The site on the MbcA/ParS/Xre antitoxin family protein from Pseudomonas aeruginosa posed a mixed chemical problem. Its helices placed aromatic and aliphatic side chains, which favor burial, close to carboxylates, which are costly to strip of water. A nanobody (VHH) had to accommodate both.

Target sequence: MSDLKQIKIIHELIQILGLPSEASEALEFSLWLFGNNVDATLRWLQEPARGLGHKKPVDLLMTEEGRKQVILLINRIEYGVGL

Starting nanobody: QVQLVESGGGLVQAGGSLRLSCAASGRTDRILAVGWFRQAPGKEREIVGAIRTILGSTYYADSVRGRVTISRDYAQNTVYLQMNSLKPEDTAVYYCAASTRPLAELYLTESDIDYWGQGTQVTVSS

Folding the sequences together gives this model.
Amino acid sequence: MSDLKQIKIIHELIQILGLPSEASEALEFSLWLFGNNVDATLRWLQEPARGLGHKKPVDLLMTEEGRKQVILLINRIEYGVGL
Amino acid sequence: QVQLVESGGGLVQAGGSLRLSCAASGRTDRILAVGWFRQAPGKEREIVGAIRTILGSTYYADSVRGRVTISRDYAQNTVYLQMNSLKPEDTAVYYCAASTRPLAELYLTESDIDYWGQGTQVTVSS
Repeated sequence: MSDLKQIKIIHELIQILGLPSEASEALEFSLWLFGNNVDATLRWLQEPARGLGHKKPVDLLMTEEGRKQVILLINRIEYGVGL
Repeated sequence: QVQLVESGGGLVQAGGSLRLSCAASGRTDRILAVGWFRQAPGKEREIVGAIRTILGSTYYADSVRGRVTISRDYAQNTVYLQMNSLKPEDTAVYYCAASTRPLAELYLTESDIDYWGQGTQVTVSS
């Protein structure tokens, strides 16, 4: 997938999910987590996550602190912090 | 596995300009940021700046702010460090570095780096 195509997908996700433009980095990392599978990414963003205290990633992306928490969760999923 | 190859180093007069290149090859699809680091004689290695590979946002260290620009050629998987108004204090070995880590801040530390280039010498003469 070209980088320009990824940028367009990120902007579309912002519009579909009603997110602030500041969520672009967290969305890039979310797509990266799922190998740019948009359907899997959208599902994950909208489902409560145990690693976020049963909050949805999409709801946390509305704030700076929530975006940091989502990025940290993506790190934990990919790089394997136990428990 | 990723290989990073720096080029463009050399000898330049103070006040001059130099452009360094970092060509990435191998499994580059997992790289999220590319940084430039430098190590002057007798000093610790320090970040010069970094770029997010997709969104293109940049970070520059205070010591070089306003004198350097990091950019990317998306077609060739190449990141550039353009250095202007060079000073003798900029003399160092410059390293390209890649991170596969989703980090909230572009201020990269050595622990954030998964792949290093071999380094290229930049020497600024008076």

Residues were numbered sequentially along each chain, not by an antibody scheme. All structures and outcomes came from prediction, not from an assay. The starting nanobody, for which no reliable binding pose emerged, was the first lead, and each mutant was made from and compared with the current lead.

## Mutant 1: L103K

L103K, in CDR3, gave a large predicted gain. The nanobody now docked confidently, with Lys103 grazing the target's Phe29 and Ile71. Such light contact did not explain so large a change, and no salt bridge from the lysine appeared. This mutant became the current lead.

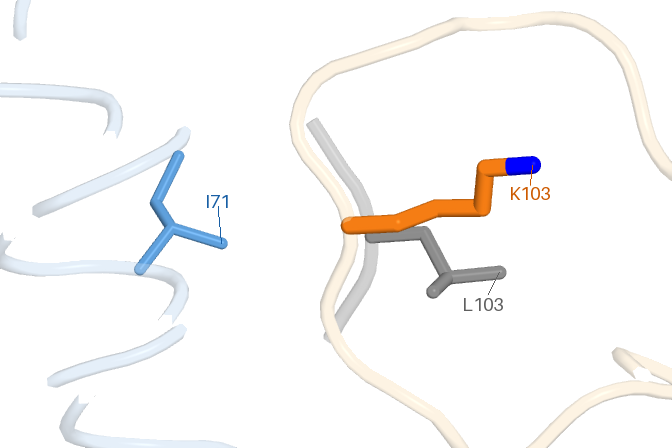
L103K beside the target's Ile71, with the old side chain gray, the new one orange and target residues blue. In every panel, a dashed line is a polar contact in that particular model; the text goes by what most predictions agree on, which may be fewer bonds.

## Mutant 2: L55N

L55N, in CDR2, scored far below the current lead. Leu55 had packed against the target's Ser24 and Glu25, whereas the Asn55 mutant could not be placed reliably. A polar amide was probably a poor substitute where a nonpolar side chain had lain against the helix.

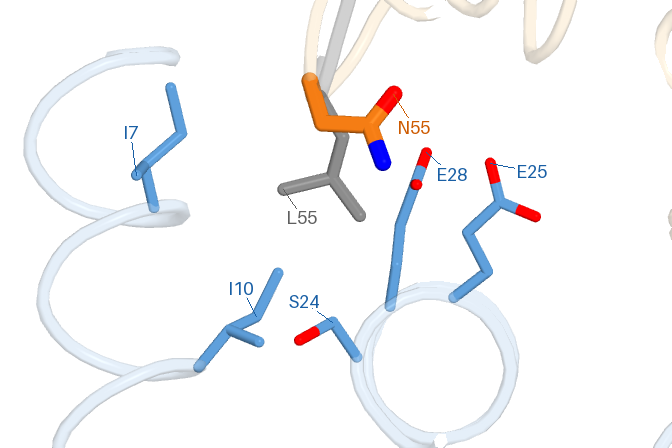
L55N laid onto the earlier design's pose, with the target's Ile7, Ile10, Ser24, Glu25 and Glu28.

## Mutant 3: T53S

With T53S, in CDR2, predicted binding was reduced. Thr53 had brushed the target's Asp3, and Ser53 brushed Glu28 instead. The binder's Arg52 gained packing on Glu28 and the Ile54 backbone hydrogen-bonded to it, so the contacts offered no clear reason for the loss.

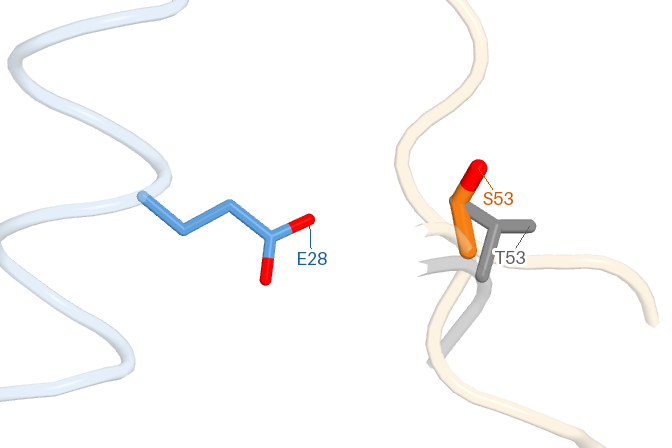
T53S with the target's Glu28.

## Mutant 4: T53R

T53R improved predicted binding. Where threonine had only skimmed the target's Asp3, Arg53 formed a salt bridge with it. The binder's Arg52 and the backbones of Ile54 and Leu55 also engaged Glu28, while Arg101 lost its packing on the target's Tyr79. Since some of those Glu28 contacts had also appeared with serine, the charge pair was the likelier source of the gain. T53R joined L103K in the current lead.

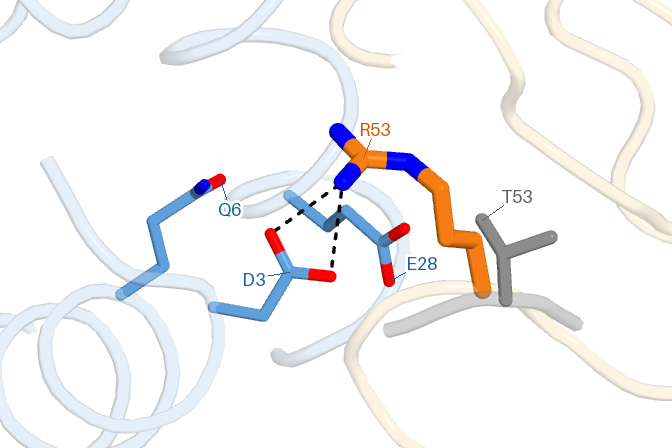
T53R with the target's Asp3, Gln6 and Glu28.

## Mutant 5: K103V

K103V left predicted binding essentially unchanged. Lys103 had lightly touched the target's Glu25, Phe29 and Ile71, and valine kept the first two. The binder's Arg101 regained Tyr79, and its Glu105 made a backbone hydrogen bond to Glu25 but also neared the like-charged Glu64 of the target. A positive charge at 103 thus seemed dispensable in this background. Lysine stayed.

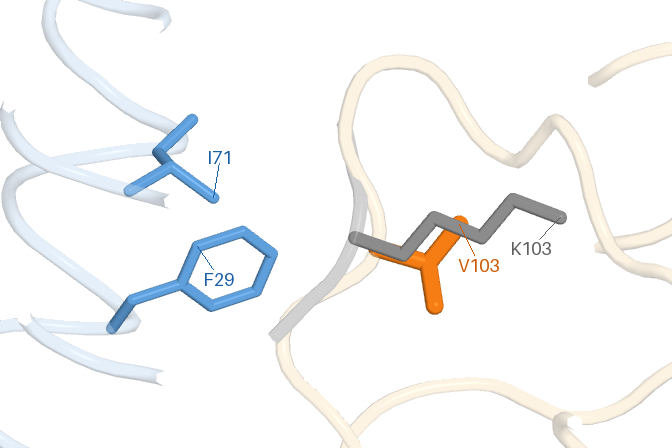
K103V with the target's Phe29 and Ile71.

## Mutant 6: K103L

Restoring the original residue, K103L, produced a predicted loss. Leu103 grazed the same target residues as lysine, plus Asn75, but backbone hydrogen bonds from the binder's Leu55 to Glu28 and from Pro102 to Asn75 disappeared. Because valine was tolerated, hydrophobicity alone was an unlikely cause; leucine's shape may have shifted the loops.

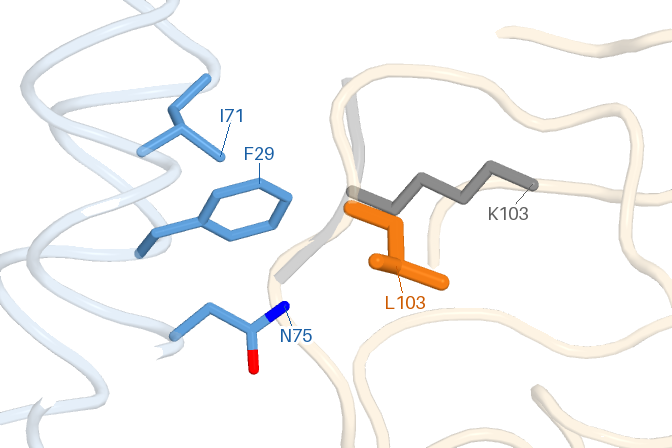
K103L with the target's Phe29, Ile71 and Asn75.

## Mutant 7: R52F

R52F, in CDR2, caused a large predicted loss. Arg52 had packed on the target's Glu25, Glu28 and Phe29 and formed a salt bridge with Glu25. With phenylalanine, no dependable pose remained. Arginine plausibly suited this spot because its aliphatic stem could pack while its tip paired with the acid, which a phenyl ring could not do.

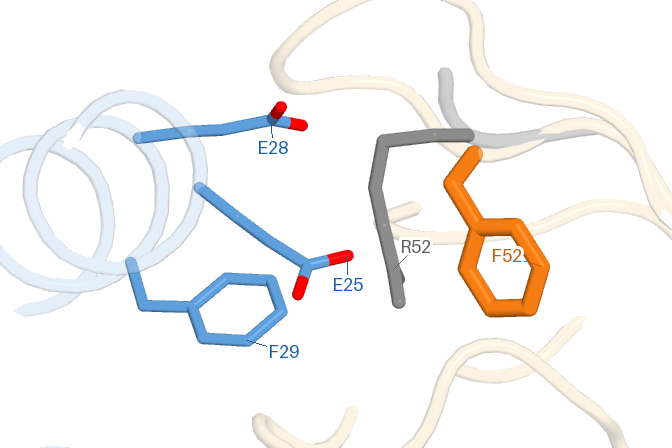
R52F laid onto the earlier design's pose, with the target's Glu25, Glu28 and Phe29.

## Mutant 8: S57R

S57R, in CDR2, scored above the current lead. Ser57 had made no consistent contact, whereas Arg57 reached the target's Glu25 in a salt bridge. The binder's Arg101 recovered its packing on Tyr79, while the Glu28 contacts of Arg52 and of the Ile54 and Leu55 backbones were lost. The new charge pair appeared to outweigh them, and S57R was carried forward with L103K and T53R.

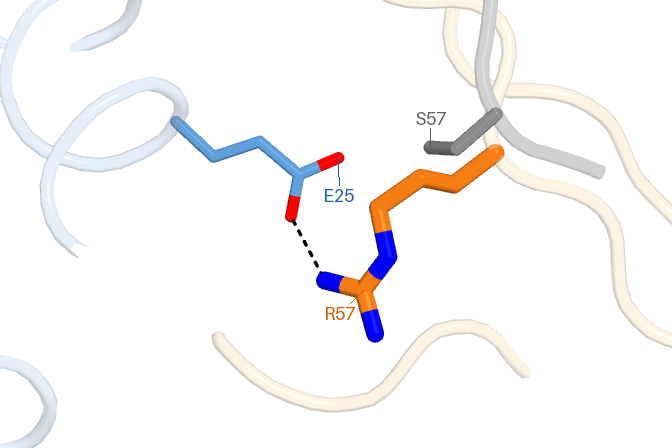
S57R with the target's Glu25.

## Mutant 9: R57Q

Predicted binding was reduced by R57Q. The salt bridge to the target's Glu25 vanished, Gln57 found no stable partner, and the binder's Arg52 stopped packing on Glu25. A long polar side chain was evidently not enough, which suggested that the charge mattered.

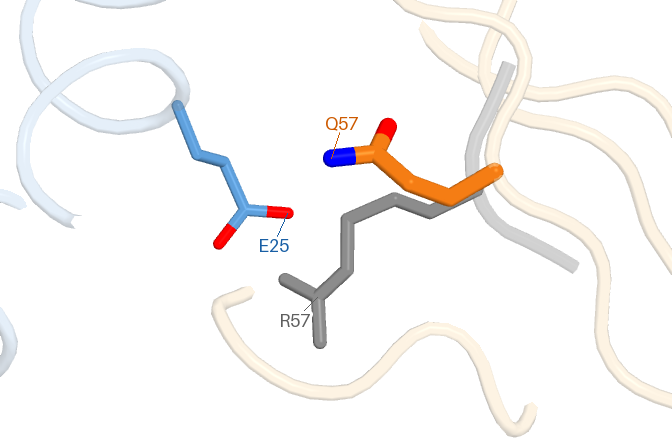
R57Q with the target's Glu25.

## Mutant 10: I54L

I54L, in CDR2, scored level with the current lead. Both isomers packed on the target's Asp3, Gln6, Ile7 and Glu28, so this surface seemed indifferent to where the side chain branched. Ile54 was retained.

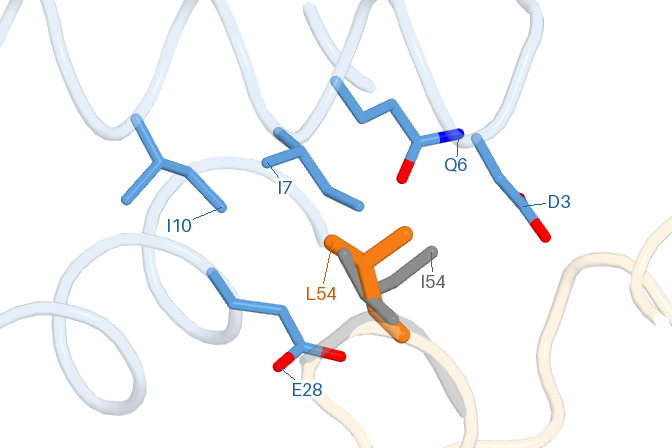
I54L with the target's Asp3, Gln6, Ile7, Ile10 and Glu28.

## Mutant 11: R57I

For R57I, the predicted loss was large. Ile57 packed on the target's Glu25 in place of the salt bridge. Covering a carboxylate with hydrocarbon, with no charge offered in return, may have cost more than glutamine's simple lack of contact.

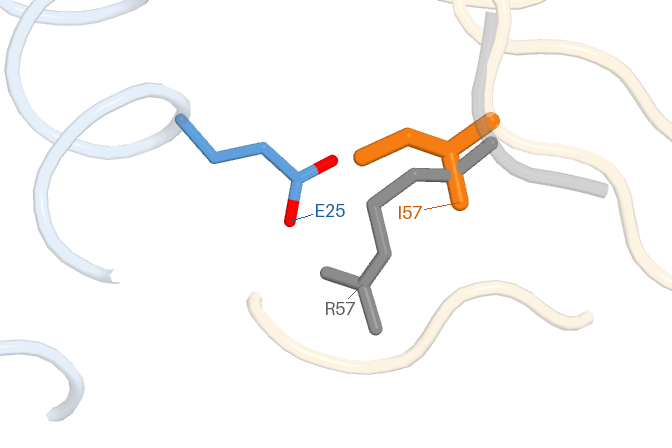
R57I with the target's Glu25.

## Mutant 12: T100I

T100I, in CDR3, made no appreciable difference to predicted binding. Thr100 had hydrogen-bonded to the target's Tyr79 through both backbone and side chain. Ile100 kept the backbone bond and packed on the tyrosine, apparently an even trade for the hydroxyl. The current lead kept threonine.

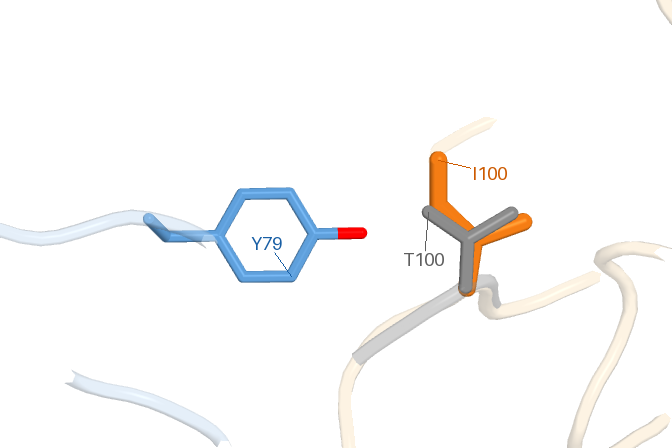
T100I with the target's Tyr79.

## Mutant 13: A104G

Predicted binding was about the same with A104G, in CDR3. Ala104 had packed on the target's Lys68, while Gly104 only skimmed Glu25, Phe29 and Ile71. The binder's Arg52 and the Ile54 and Leu55 backbones regained Glu28. Either the methyl group contributed little or these contacts offset its removal. The mutation was not adopted.

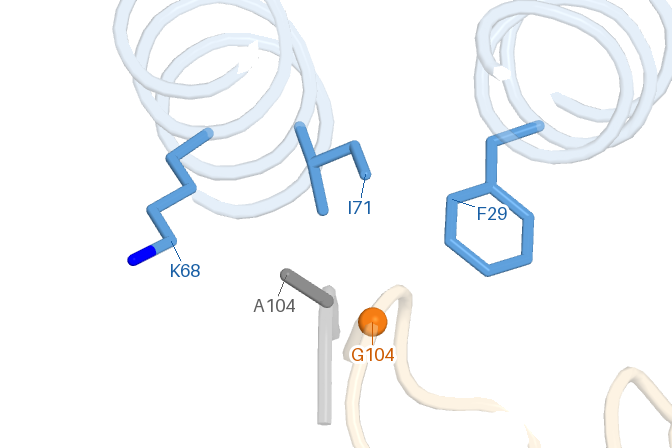
A104G with the target's Phe29, Lys68 and Ile71.

## Mutant 14: L32H

L32H, in CDR1, fell far below the current lead. His32 still packed on the target's Phe29 and Trp32, as leucine had. However, the binder's Arg30 lost its hydrogen bonds with Trp32, and Arg52 lost its packing on Phe29. The flat, polar imidazole probably fitted this aromatic patch poorly and disturbed its neighbors.

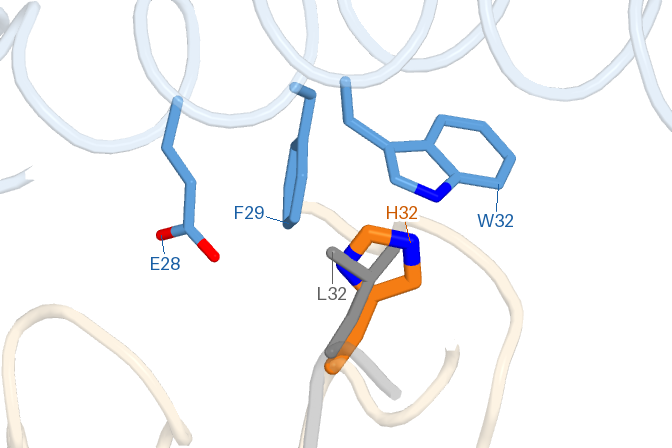
L32H with the target's Glu28, Phe29 and Trp32.

## Mutant 15: L32Y

L32Y sharply reduced predicted binding. Leucine's packing on the target's Phe29 and Trp32 gave way to a complex with no trustworthy pose. Together with the histidine result, this suggested that the patch suited an aliphatic side chain better than a rigid ring bearing polar atoms.

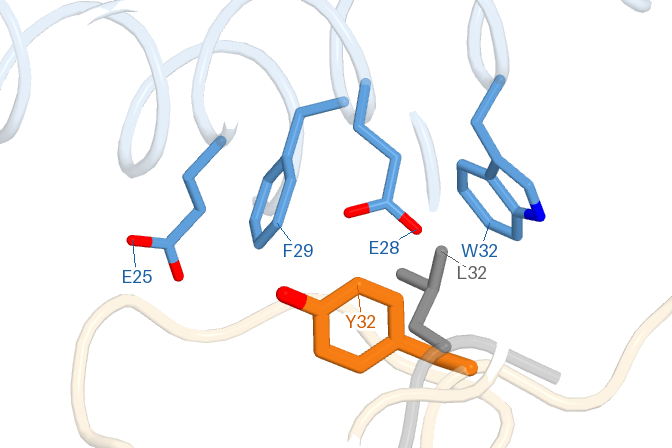
L32Y laid onto the earlier design's pose, with the target's Glu25, Glu28, Phe29 and Trp32.

## Mutant 16: L55A

L55A, in CDR2, scored on a par with the current lead. Ala55 gave up the target's Ser24, kept packing on Glu25 and added a backbone hydrogen bond to Glu28. The binder's Leu32 and Arg52 gained packing on Glu28, and Arg53 hydrogen-bonded to Gln6. Against that, Arg30 lost its salt bridge to Glu78 and Thr100 its hydrogen bonds to Tyr79. Leucine's bulk seemed optional, pointing to polarity as asparagine's problem, although that mutant had been made in an earlier lead. Leu55 stayed.

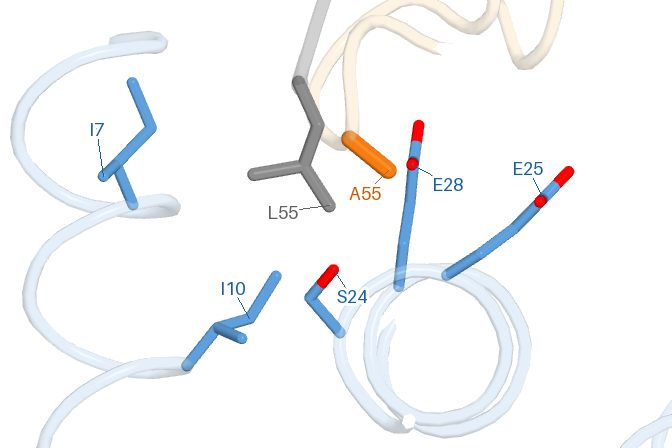
L55A with the target's Ile7, Ile10, Ser24, Glu25 and Glu28.

## What the target favored

The best design was mutant 8, carrying L103K, T53R and S57R. It scored far above the start and had a confidently predicted interface.

Final nanobody: QVQLVESGGGLVQAGGSLRLSCAASGRTDRILAVGWFRQAPGKEREIVGAIRRILGRTYYADSVRGRVTISRDYAQNTVYLQMNSLKPEDTAVYYCAASTRPKAELYLTESDIDYWGQGTQVTVSS

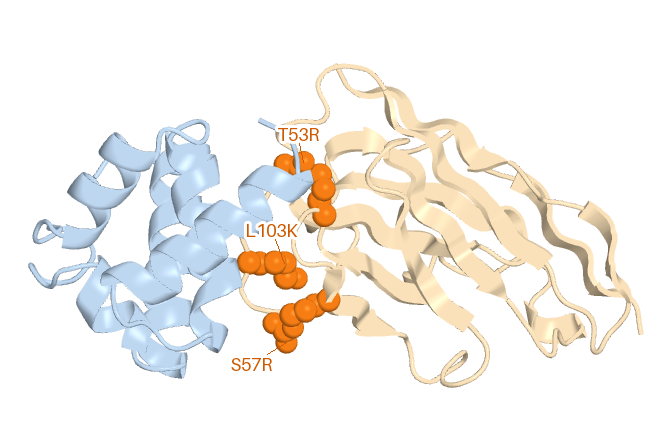
The whole final complex, with the target pale blue, the binder pale orange and side chains that differ from the start as orange spheres.

The predictions favored arginines facing the target's acids: the binder's Arg52 and Arg57 at Glu25, and Arg53 at Asp3. Every uncharged alternative tried at these positions scored below arginine. Framework Arg72 also paired with Asp3 and CDR1 Arg30 with Glu78, though neither was mutated.

Among those charges, the predictions favored nonpolar packing. The binder's Leu32 suited the target's Phe29 and Trp32, position 54 accepted isoleucine or leucine, and position 55 accepted leucine or alanine. The untested Pro102 lay against Phe29, Trp32, Ile74 and Asn75 and hydrogen-bonded to Asn75 through its backbone. Nearby CDR3 positions were more permissive, taking threonine or isoleucine at 100, lysine or valine at 103, and alanine or glycine at 104.

The predictions argued most strongly against histidine or tyrosine at binder position 32, asparagine at 55, leucine at 103, and hydrophobic replacements for the arginines that paired with the target's Glu25.